# A helical minibinder against a sigma factor region 4 protein

The target is an RNA polymerase sigma factor 70 region 4 type 2 domain-containing protein, possibly just one domain of it. All structures here are computed, and each effect comes from comparing predicted interfaces rather than from measurement.

Target sequence: MTIEQQVIEQLSQYRQKKARIQALSTYSVGAGITVSRLNEDDQLQELHRKLRGLPSYMYLSGYEQKLENVAHAYMTRYPAGVKAQKQAVPVQVLDPEDTELLQDLRRKIQKVIEARGYDIRNGIEEIMERLTELQDLQAEVNRIDTVLDALEQYKPDYAKLLRMRFVDGVDPGEAAREFNIVRQTFYKWQQKAIEEFCRLAS

Starting binder: SSKEEIAEEILLLRRELRRAERIIEFLEELIKKNGDDEEVRKKLEKYLEIAKETREELEEIKNSEEFKKLAEKLLS

Predicted structure:
């Protein structure tokens, strides 16, 4: 996918992302703890952002770091992600002793995961996950808004066109009438506006 | 192929430990900000206790004989 095609896709999703941000804001775990409240607290936002950014290797001993590096090397065969790999191919351990050890390890880990209370798994973890999604969506929307604001400073008609089409969702025919041009000319202007947007966003 | 499954479980354990640590830090800050409301504080402290128990249990698994033997097989 070209950079221009990626920008068009991002612009086309702007309104859907704004709507998703609104929907995420209403999620609550009770006791006055909502995604909206947490998103408005600058200290909690900064803490959450820092916690999301911690690398898995931070504060590891040399042995632990070596072990994780080797484990990641084995997982590079599946760059599409661990979740997709687990769903697609169940892999059996051929050595009976290794198979038993692995099964015991899996059972212990799963038992701990299941022993977490309903409120933690369906409450605080869920609100933190939704806060992560909200932050990512806000960053994506903010990047688009920043480029449109920059574009407006020297190409205000291009910025107006892109806002009408992708922020406000005005169809091409109606937008062309607003600019007093025919639809074919409007698409030519839209293409030039997208090219200038891409130049600024690069 | 068996080493890939070992690697997968090691990374799962590490991911769950990071998750527990993040939840603990988030809850400690929430308790600081909401400690004046006894009902809220008690609920958040219960969440914190569970998260700390989760971390401790995952640390025990990390120090287990099963984990050590599988880690040695992965590194060999």
């Amino acid at each position: 996918m070209t950079i221009e095609q990626q920008v068009i896709e991002q612009l086309s999703q702007y309104r859907q992302k704004k709507a998703r941000i609104q929907a995420l804001s209403t999620y609550s775990v009770g006791a006055g703890i909502t995604v909206s409240r947490l998103n408005e607290d600058d200290q909690l936002q900064e803490l959450h952002r820092k916690l999301r950014g911690l690398p898995s290797y931070m504060y590891l001993s040399g042995y632990e770091q070596k072990l994780e590096n080797v484990a990641h090397a084995y997982m590079t065969r599946y760059p599409a992600g661990v979740k997709a790999q687990k769903q697609a191919v169940p892999v059996q351990v051929l050595d009976p002793e290794d198979t038993e050890l692995l099964q015991d390890l899996r059972r212990k880990i799963q038992k701990v995961i299941e022993a977490r209370g309903y409120d933690i798994r369906n409450g605080i973890e869920e609100i933190m996950e939704r806060l992560t999604e909200l932050q990512d969506l806000q960053a994506e929307v903010n990047r688009i808004d920043t480029v449109l604001d920059a574009l407006e400073q020297y190409k205000p008609d291009y910025a107006k066109l892109l806002r009408m089409r992708f922020v406000d969702g005005v169809d091409p025919g109606e937008a062309a009438r607003e600019f007093n041009i025919v639809r074919q000319t409007f698409y030519k202007w839209q293409q030039k506006a997208i090219e200038e947007f891409c130049r600024l966003a690069s | 192929s068996s080493k890939e499954e070992i690697a997968e479980e090691i990374l799962l354990l590490r991911r769950e430990l990071r998750r527990a640590e993040r939840i603990i830090e988030f809850l400690e800050e929430l308790i600081k900000k909401n400690g004046d409301d006894e009902e809220v504080r008690k609920k958040l402290e219960k969440y914190l206790e569970i998260a700390k128990e989760t971390r401790e249990e995952l640390e025990e698994i990390k120090n287990s004989e099963e984990f050590k033997k599988l880690a040695e097989k992965l590194l060999s």

The binder has 76 residues and three helices. Its long first helix runs across a largely helical surface, from the target's Tyr74 to its Leu44. The second lies along the target's Val112, Arg116 and Ile120, and the third covers its Leu67, Val70 and Leu101.

Each candidate is compared with the reference, the best design so far. Edited positions belong to the binder, and the residues they touch belong to the target.

## 1. S2D+E8D+R14A+E16Y

Ser2 grazes the target's Leu94, Glu8 rests on Met75, and Glu16 on Ile113. Arg14 lies against Leu60 and pairs with Glu68.

With these edits, the binder is expected to bind far less tightly. No reliable pose emerges. Alanine cannot keep arginine's salt bridge, but any of the edits may contribute.

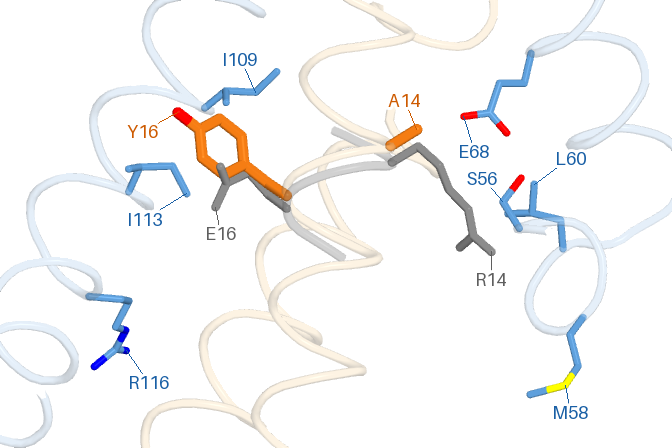
E16Y and R14A near the target's Leu60, Glu68 and Ile113, with old side chains gray, new ones orange and target residues blue. Here and below, any dashes link polar atoms that lie close in one sampled model; the text follows the consensus of the predictions, so the two can differ.

## 2. L30R+L58A+L74Q

All three leucines meet nonpolar target groups: Leu30 touches Leu38 and Leu44, Leu58 touches Val112, and Leu74 touches Val70, Ala71 and Tyr74.

The prediction places this candidate far below the reference. Its position on the target is uncertain. Charge, truncation and polarity plausibly each disrupt a hydrophobic patch.

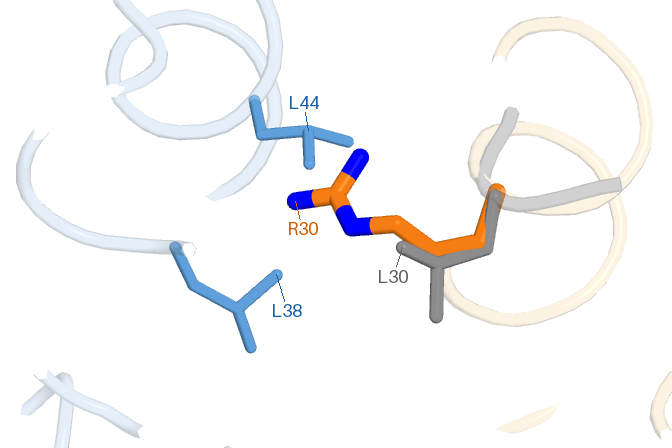
L30R, overlaid on the earlier pose, beside the target's Leu38 and Leu44.

## 3. E4R+L12K+R14L+E60D

Glu4 pairs with the target's Arg77, Leu12 covers Ile109, and Arg14 engages Leu60 and Glu68. Glu60 has no lasting partner.

The variant is predicted to bind much worse. The model finds no convincing arrangement. Lysine may be a poor neighbor for Ile109, and two salt-bridging residues are also replaced.

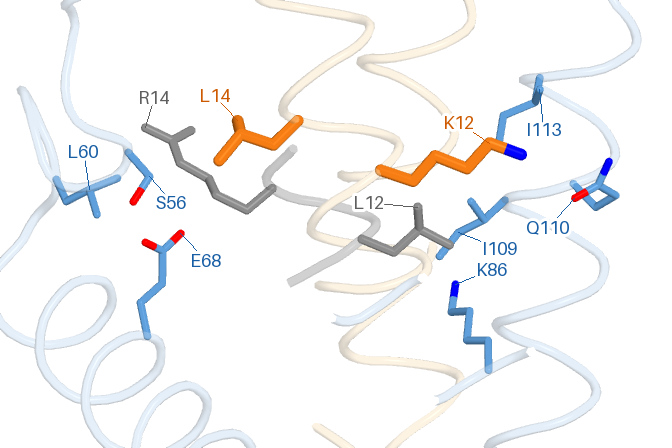
R14L and L12K, overlaid on the earlier pose, near the target's Leu60, Glu68 and Ile109.

## 4. E9T+R14F+A20V

Glu9 touches the target's Leu102 and forms a salt bridge with Arg106. Arg14 meets Leu60 and Glu68, while Ala20 makes no consistent contact.

With these edits, the binder is expected to bind more tightly, and it becomes the reference. Phe14 spreads over the target's Leu60, Glu64, Leu67 and Glu68. Thr9 stays on Leu102 and hydrogen-bonds to Arg106; Val20 remains without a partner. The ring's broader packing may outweigh the lost charge pairs, although no edit is isolated.

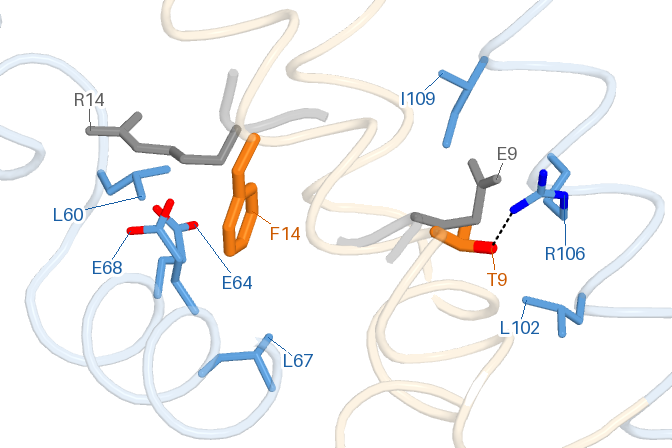
R14F and E9T with the target's Leu60, Leu67, Glu68 and Arg106.

## 5. T9E+F14R+L58F

Thr9 hydrogen-bonds to the target's Arg106, Phe14 covers the patch around Leu60 and Leu67, and Leu58 touches Val112.

Modelling ranks this candidate below the reference. Glu9 regains its salt bridge and Phe58 also reaches the target's Ile113, but Arg14 only skims Met58, Leu60 and Glu68. Losing the ring is a likely cost.

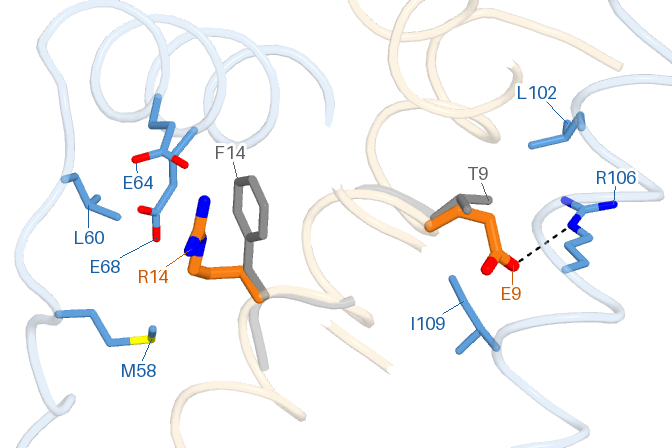
T9E and F14R near the target's Leu60, Glu68 and Arg106.

## 6. E21A+E66N+L74N

Glu21 lies against the target's Leu54 and Tyr59, Glu66 against Leu101, and Leu74 against Val70, Ala71 and Tyr74.

The variant is predicted to bind worse. Ala21 retains only Tyr59, and Asn66 stays on Leu101. Asn74 leaves its hydrophobic patch to hydrogen-bond with the target's Asp98, probably a poor exchange, since an exposed hydrogen bond competes with water.

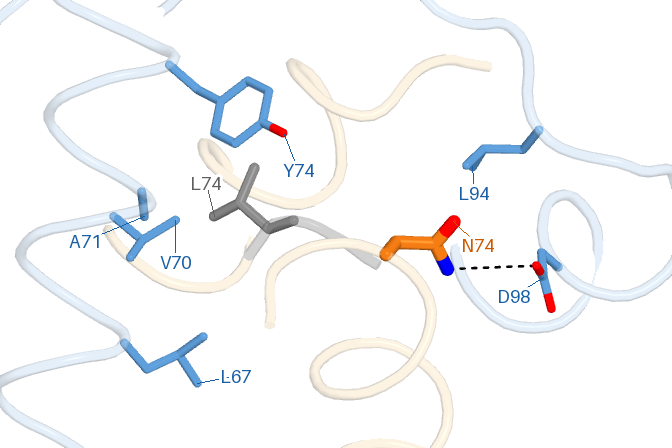
L74N with the target's Val70, Ala71, Tyr74 and Asp98.

## 7. L17D+R18M+R22I+L70V

Leu17 brushes the target's Tyr59, and Leu70 touches Leu101 and Leu102. Arg18 hydrogen-bonds to the backbone of Arg52 and Leu54, and Arg22 to that of Leu51.

With these edits, the binder is expected to bind less tightly. Met18 and Ile22 both settle against the target's Tyr59, but their side chains cannot donate hydrogen bonds. Asp17 approaches the like-charged Glu64, while Val70 keeps its leucine partners. Lost backbone bonds and repulsion could both matter.

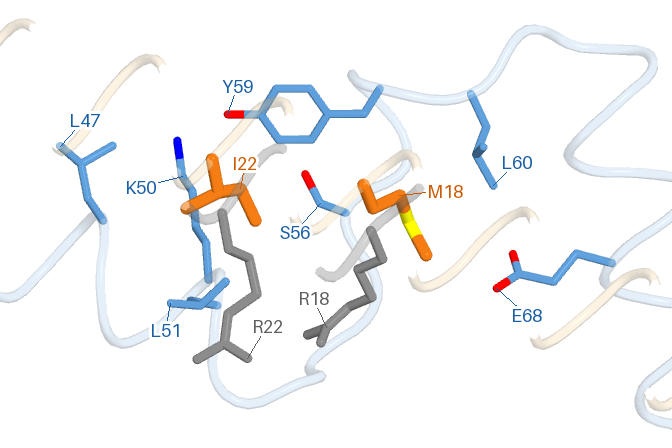
R22I and R18M near the target's Leu47, Leu51, Tyr59 and Leu60.

## 8. E5G+E16D+R18H+I50E

Glu5 skims the target's Leu102 and Arg106, Glu16 touches Ile113, and Ile50 meets Asp119 and Ile120. Arg18 bonds to the backbone of Arg52 and Leu54.

The computed ranking puts this candidate below the reference. Gly5 bonds to Arg106 through its backbone, Asp16 keeps Ile113, and Glu50 keeps only Ile120. His18 touches Leu54 and Tyr59 without the backbone bonds, again suggesting that arginine's reach is useful. Glycine may also loosen the helix.

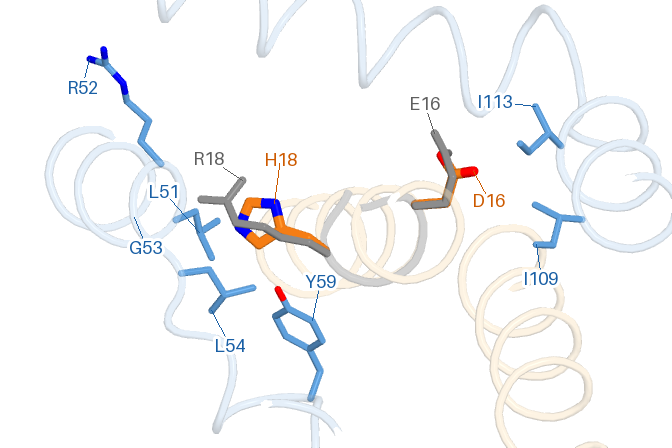
R18H and E16D with the target's Arg52, Leu54, Tyr59 and Ile113.

## 9. F26I+E57L+E66L+L75E

Phe26 spans the target's Leu38, Leu51 and Met128. Glu57 touches Val112 and pairs with Arg116, Glu66 meets Leu101, and Leu75 covers Tyr63, Leu67 and Val70.

The variant is predicted to bind far worse. Ile26 reaches only Met128, Glu75 hydrogen-bonds to Tyr63 but loses Val70, and Leu57 drops the salt bridge. Leu66 gains neighbors, apparently too little to offset thinner packing at positions 26 and 75.

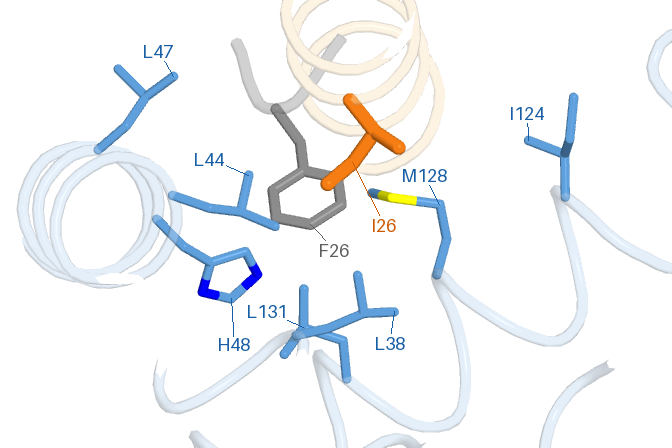
F26I near the target's Leu38, Leu47 and Met128.

## 10. E5M+L11E+E53F

Glu5 has only glancing contacts, Leu11 sits against the target's Glu68, Ala71 and His72, and Glu53 pairs with Arg116.

With these edits, the binder is expected to bind much less tightly. Met5 touches Leu102, and Phe53 finds no stable partner. Glu11 bonds to the backbone of His72 but brings negative charge beside Glu68, a plausible source of repulsion.

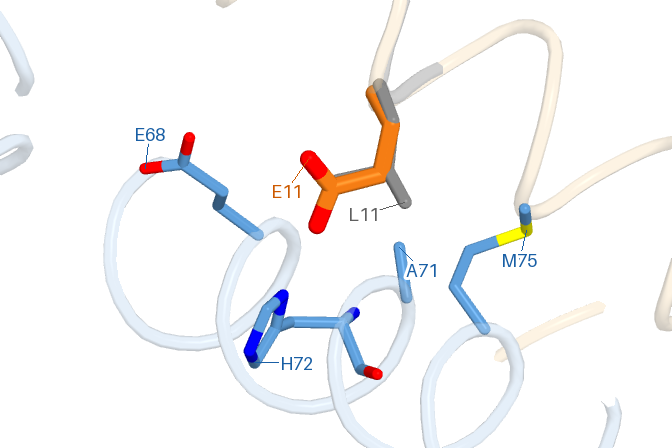
L11E with the target's Glu68, Ala71 and His72.

## 11. E4K+T9E+K33R+Y47R

Glu4 grazes the target's Tyr74 and Met75, and Thr9 bonds to Arg106. Lys33 engages Asp41, Gln43 and Leu44; Tyr47 covers Ile120 and Ile124.

The prediction puts this candidate about level with the reference, which stays. Lys4 reaches the target's Tyr78, Arg33 preserves the bonds to Asp41 and Gln43, and Arg47 makes only light contact. Glu9 restores its salt bridge with no evident net penalty, pointing toward Phe14 as the source of the earlier gain.

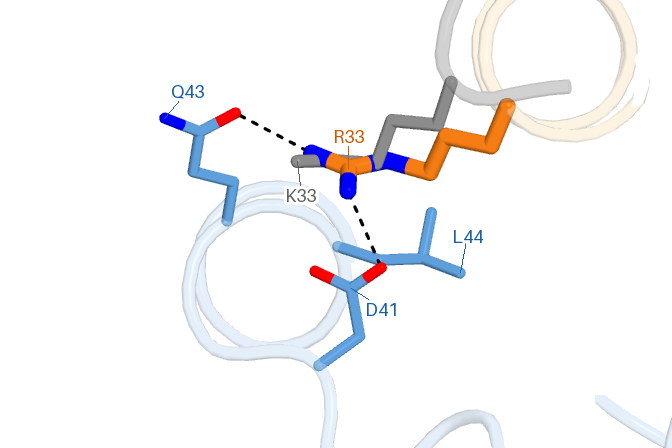
K33R with the target's Asp41, Gln43 and Leu44.

## 12. E4D+A7P+I10K+L75F

Glu4 is peripheral, while Ala7 fits against the target's Ala71, Tyr74 and Met75. Ile10 touches Leu67, as does Leu75, which also meets Tyr63 and Val70.

The variant is predicted to bind much worse. No dependable pose is found. Proline may distort the first helix, and lysine would put charge against a leucine.

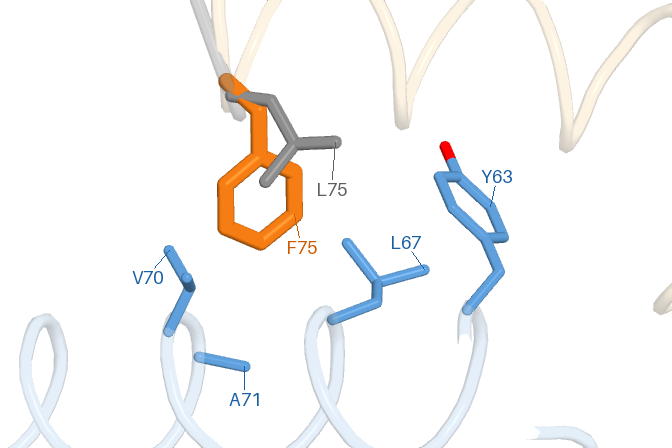
L75F, overlaid on the earlier pose, near the target's Tyr63, Leu67 and Val70.

## 13. K3G+K62R+A71H

Lys3 lies on the target's Tyr74 and hydrogen-bonds to Gln92. Lys62 pairs with Glu64, and Ala71 touches Leu67.

With these edits, the binder is expected to bind less tightly. Arg62 keeps the salt bridge and bonds to the backbone of Tyr59, while His71 adds Tyr63. Gly3 scarcely touches the target, and the binder's Ser1 loses its backbone bond to the target's Leu94, suggesting a looser N-terminus.

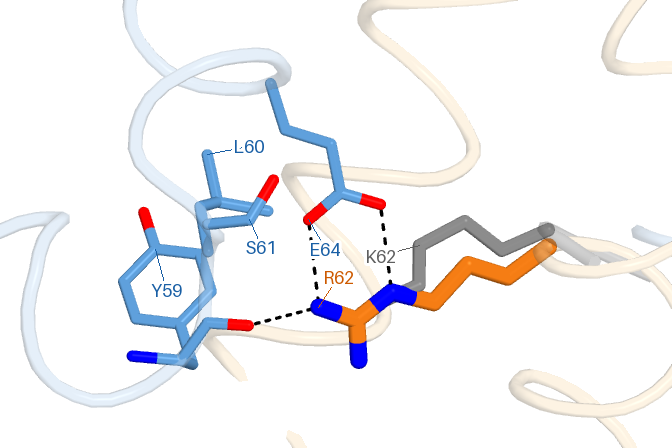
K62R with the target's Tyr59 and Glu64.

## 14. E4P+I23K+F67Y

Glu4 brushes the target's Tyr74 and Met75, Ile23 meets Ile120 and Glu125, and Phe67 touches Leu67 and Leu105.

Modelling places this candidate far below the reference. The pose is unresolved. Burying a lysine or a tyrosine hydroxyl may be costly, and proline could disturb the helix's start.

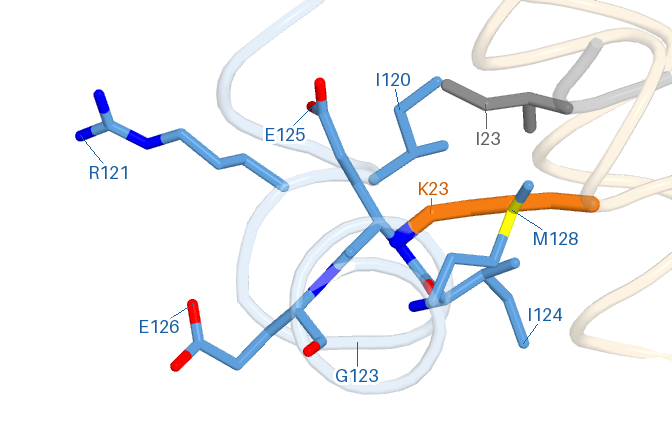
I23K, overlaid on the earlier pose, near the target's Ile120, Ile124 and Glu125.

## 15. E21M+E25I+N34F+K69R

Glu21 touches the target's Leu54 and Tyr59, and Glu25 touches Leu51. Asn34 hydrogen-bonds to Arg37, while Lys69 pairs with Glu97 and Asp98.

The variant is predicted to bind better and becomes the reference. Phe34 lies against the target's Ile33, Arg37, Leu38 and Leu44. Ile25 covers Leu47 as well as Leu51, Met21 retains Tyr59, and Arg69 preserves the salt bridges. Fuller coverage of this leucine-rich surface is the likely benefit, though individual shares are unknown.

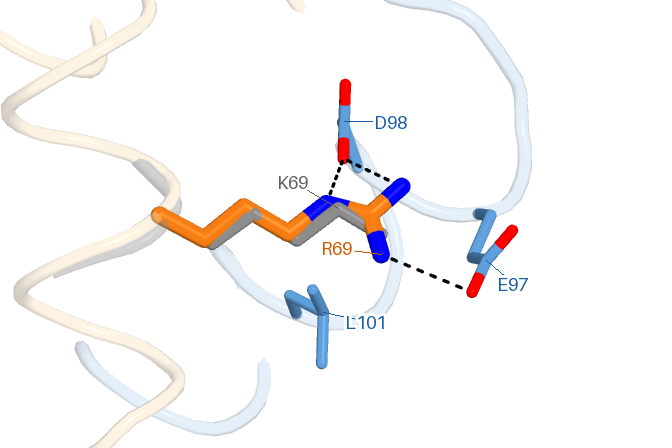
K69R with the target's Glu97, Asp98 and Leu101.

## 16. E4M+E8H+E57L+L74I

Glu4 remains marginal. Glu8 pairs with the target's Arg106, Glu57 pairs with Arg116, and Leu74 covers Val70, Ala71 and Tyr74.

With these edits, the binder is expected to bind about as tightly, so the reference stays. Met4 is still marginal, and Ile74 keeps leucine's partners. His8 and Leu57 hold Met75 and Val112 respectively but lose their salt bridges, which therefore seem dispensable.

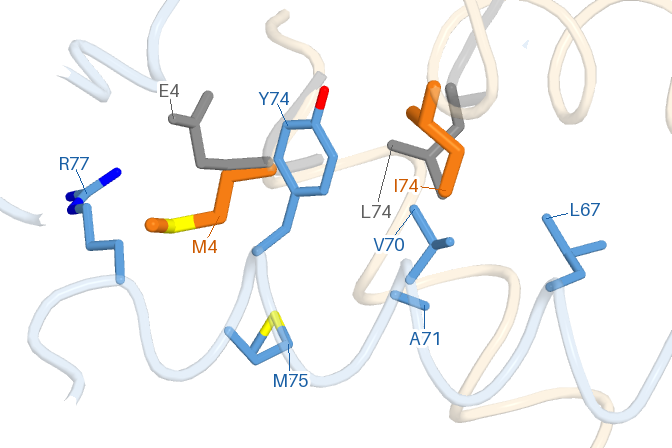
L74I and E4M near the target's Val70, Ala71, Tyr74 and Met75.

## What the target asks of a binder

The best design is candidate 15, carrying E9T+R14F+A20V+E21M+E25I+N34F+K69R. It is predicted to bind far better than the start, with a confidently modelled interface.

Final binder: SSKEEIAETILLLFRELRRVMRIIIFLEELIKKFGDDEEVRKKLEKYLEIAKETREELEEIKNSEEFKRLAEKLLS

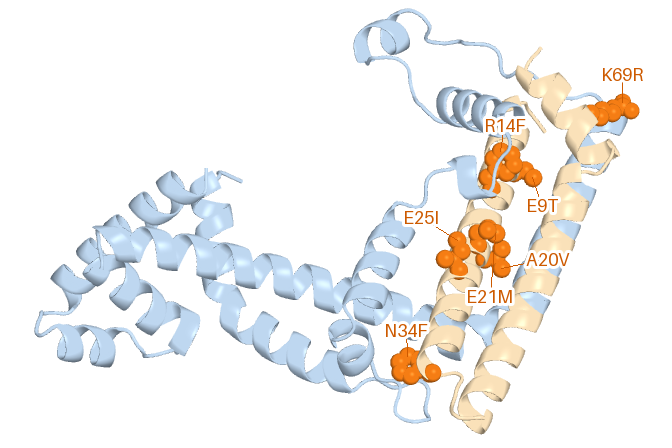
The final complex, with the target pale blue, the binder pale orange and side chains that differ from the start as orange spheres.

Because edits came in groups, preferences at single positions are inferences. The predictions favor aromatic rings at binder position 14, against the target's Leu60 and Leu67, and at 26 and 34, around its Leu38. They favor aliphatic side chains at 11, 12, 25, 30, 74 and 75, with isoleucine apparently able to replace Leu74.

Among polar contacts, they favor Arg18 and Arg22 reaching the target's backbone, Lys3 beside its Gln92, and positive residues at 33 and 69 facing its acidic groups. Salt bridges from positions 8, 9 and 57 appear more negotiable.

The predictions disfavor charge at hydrophobic positions such as 10, 12, 23 and 30, polar amides at 74, acids beside the target's Glu64 and Glu68, and proline or glycine in the first helix.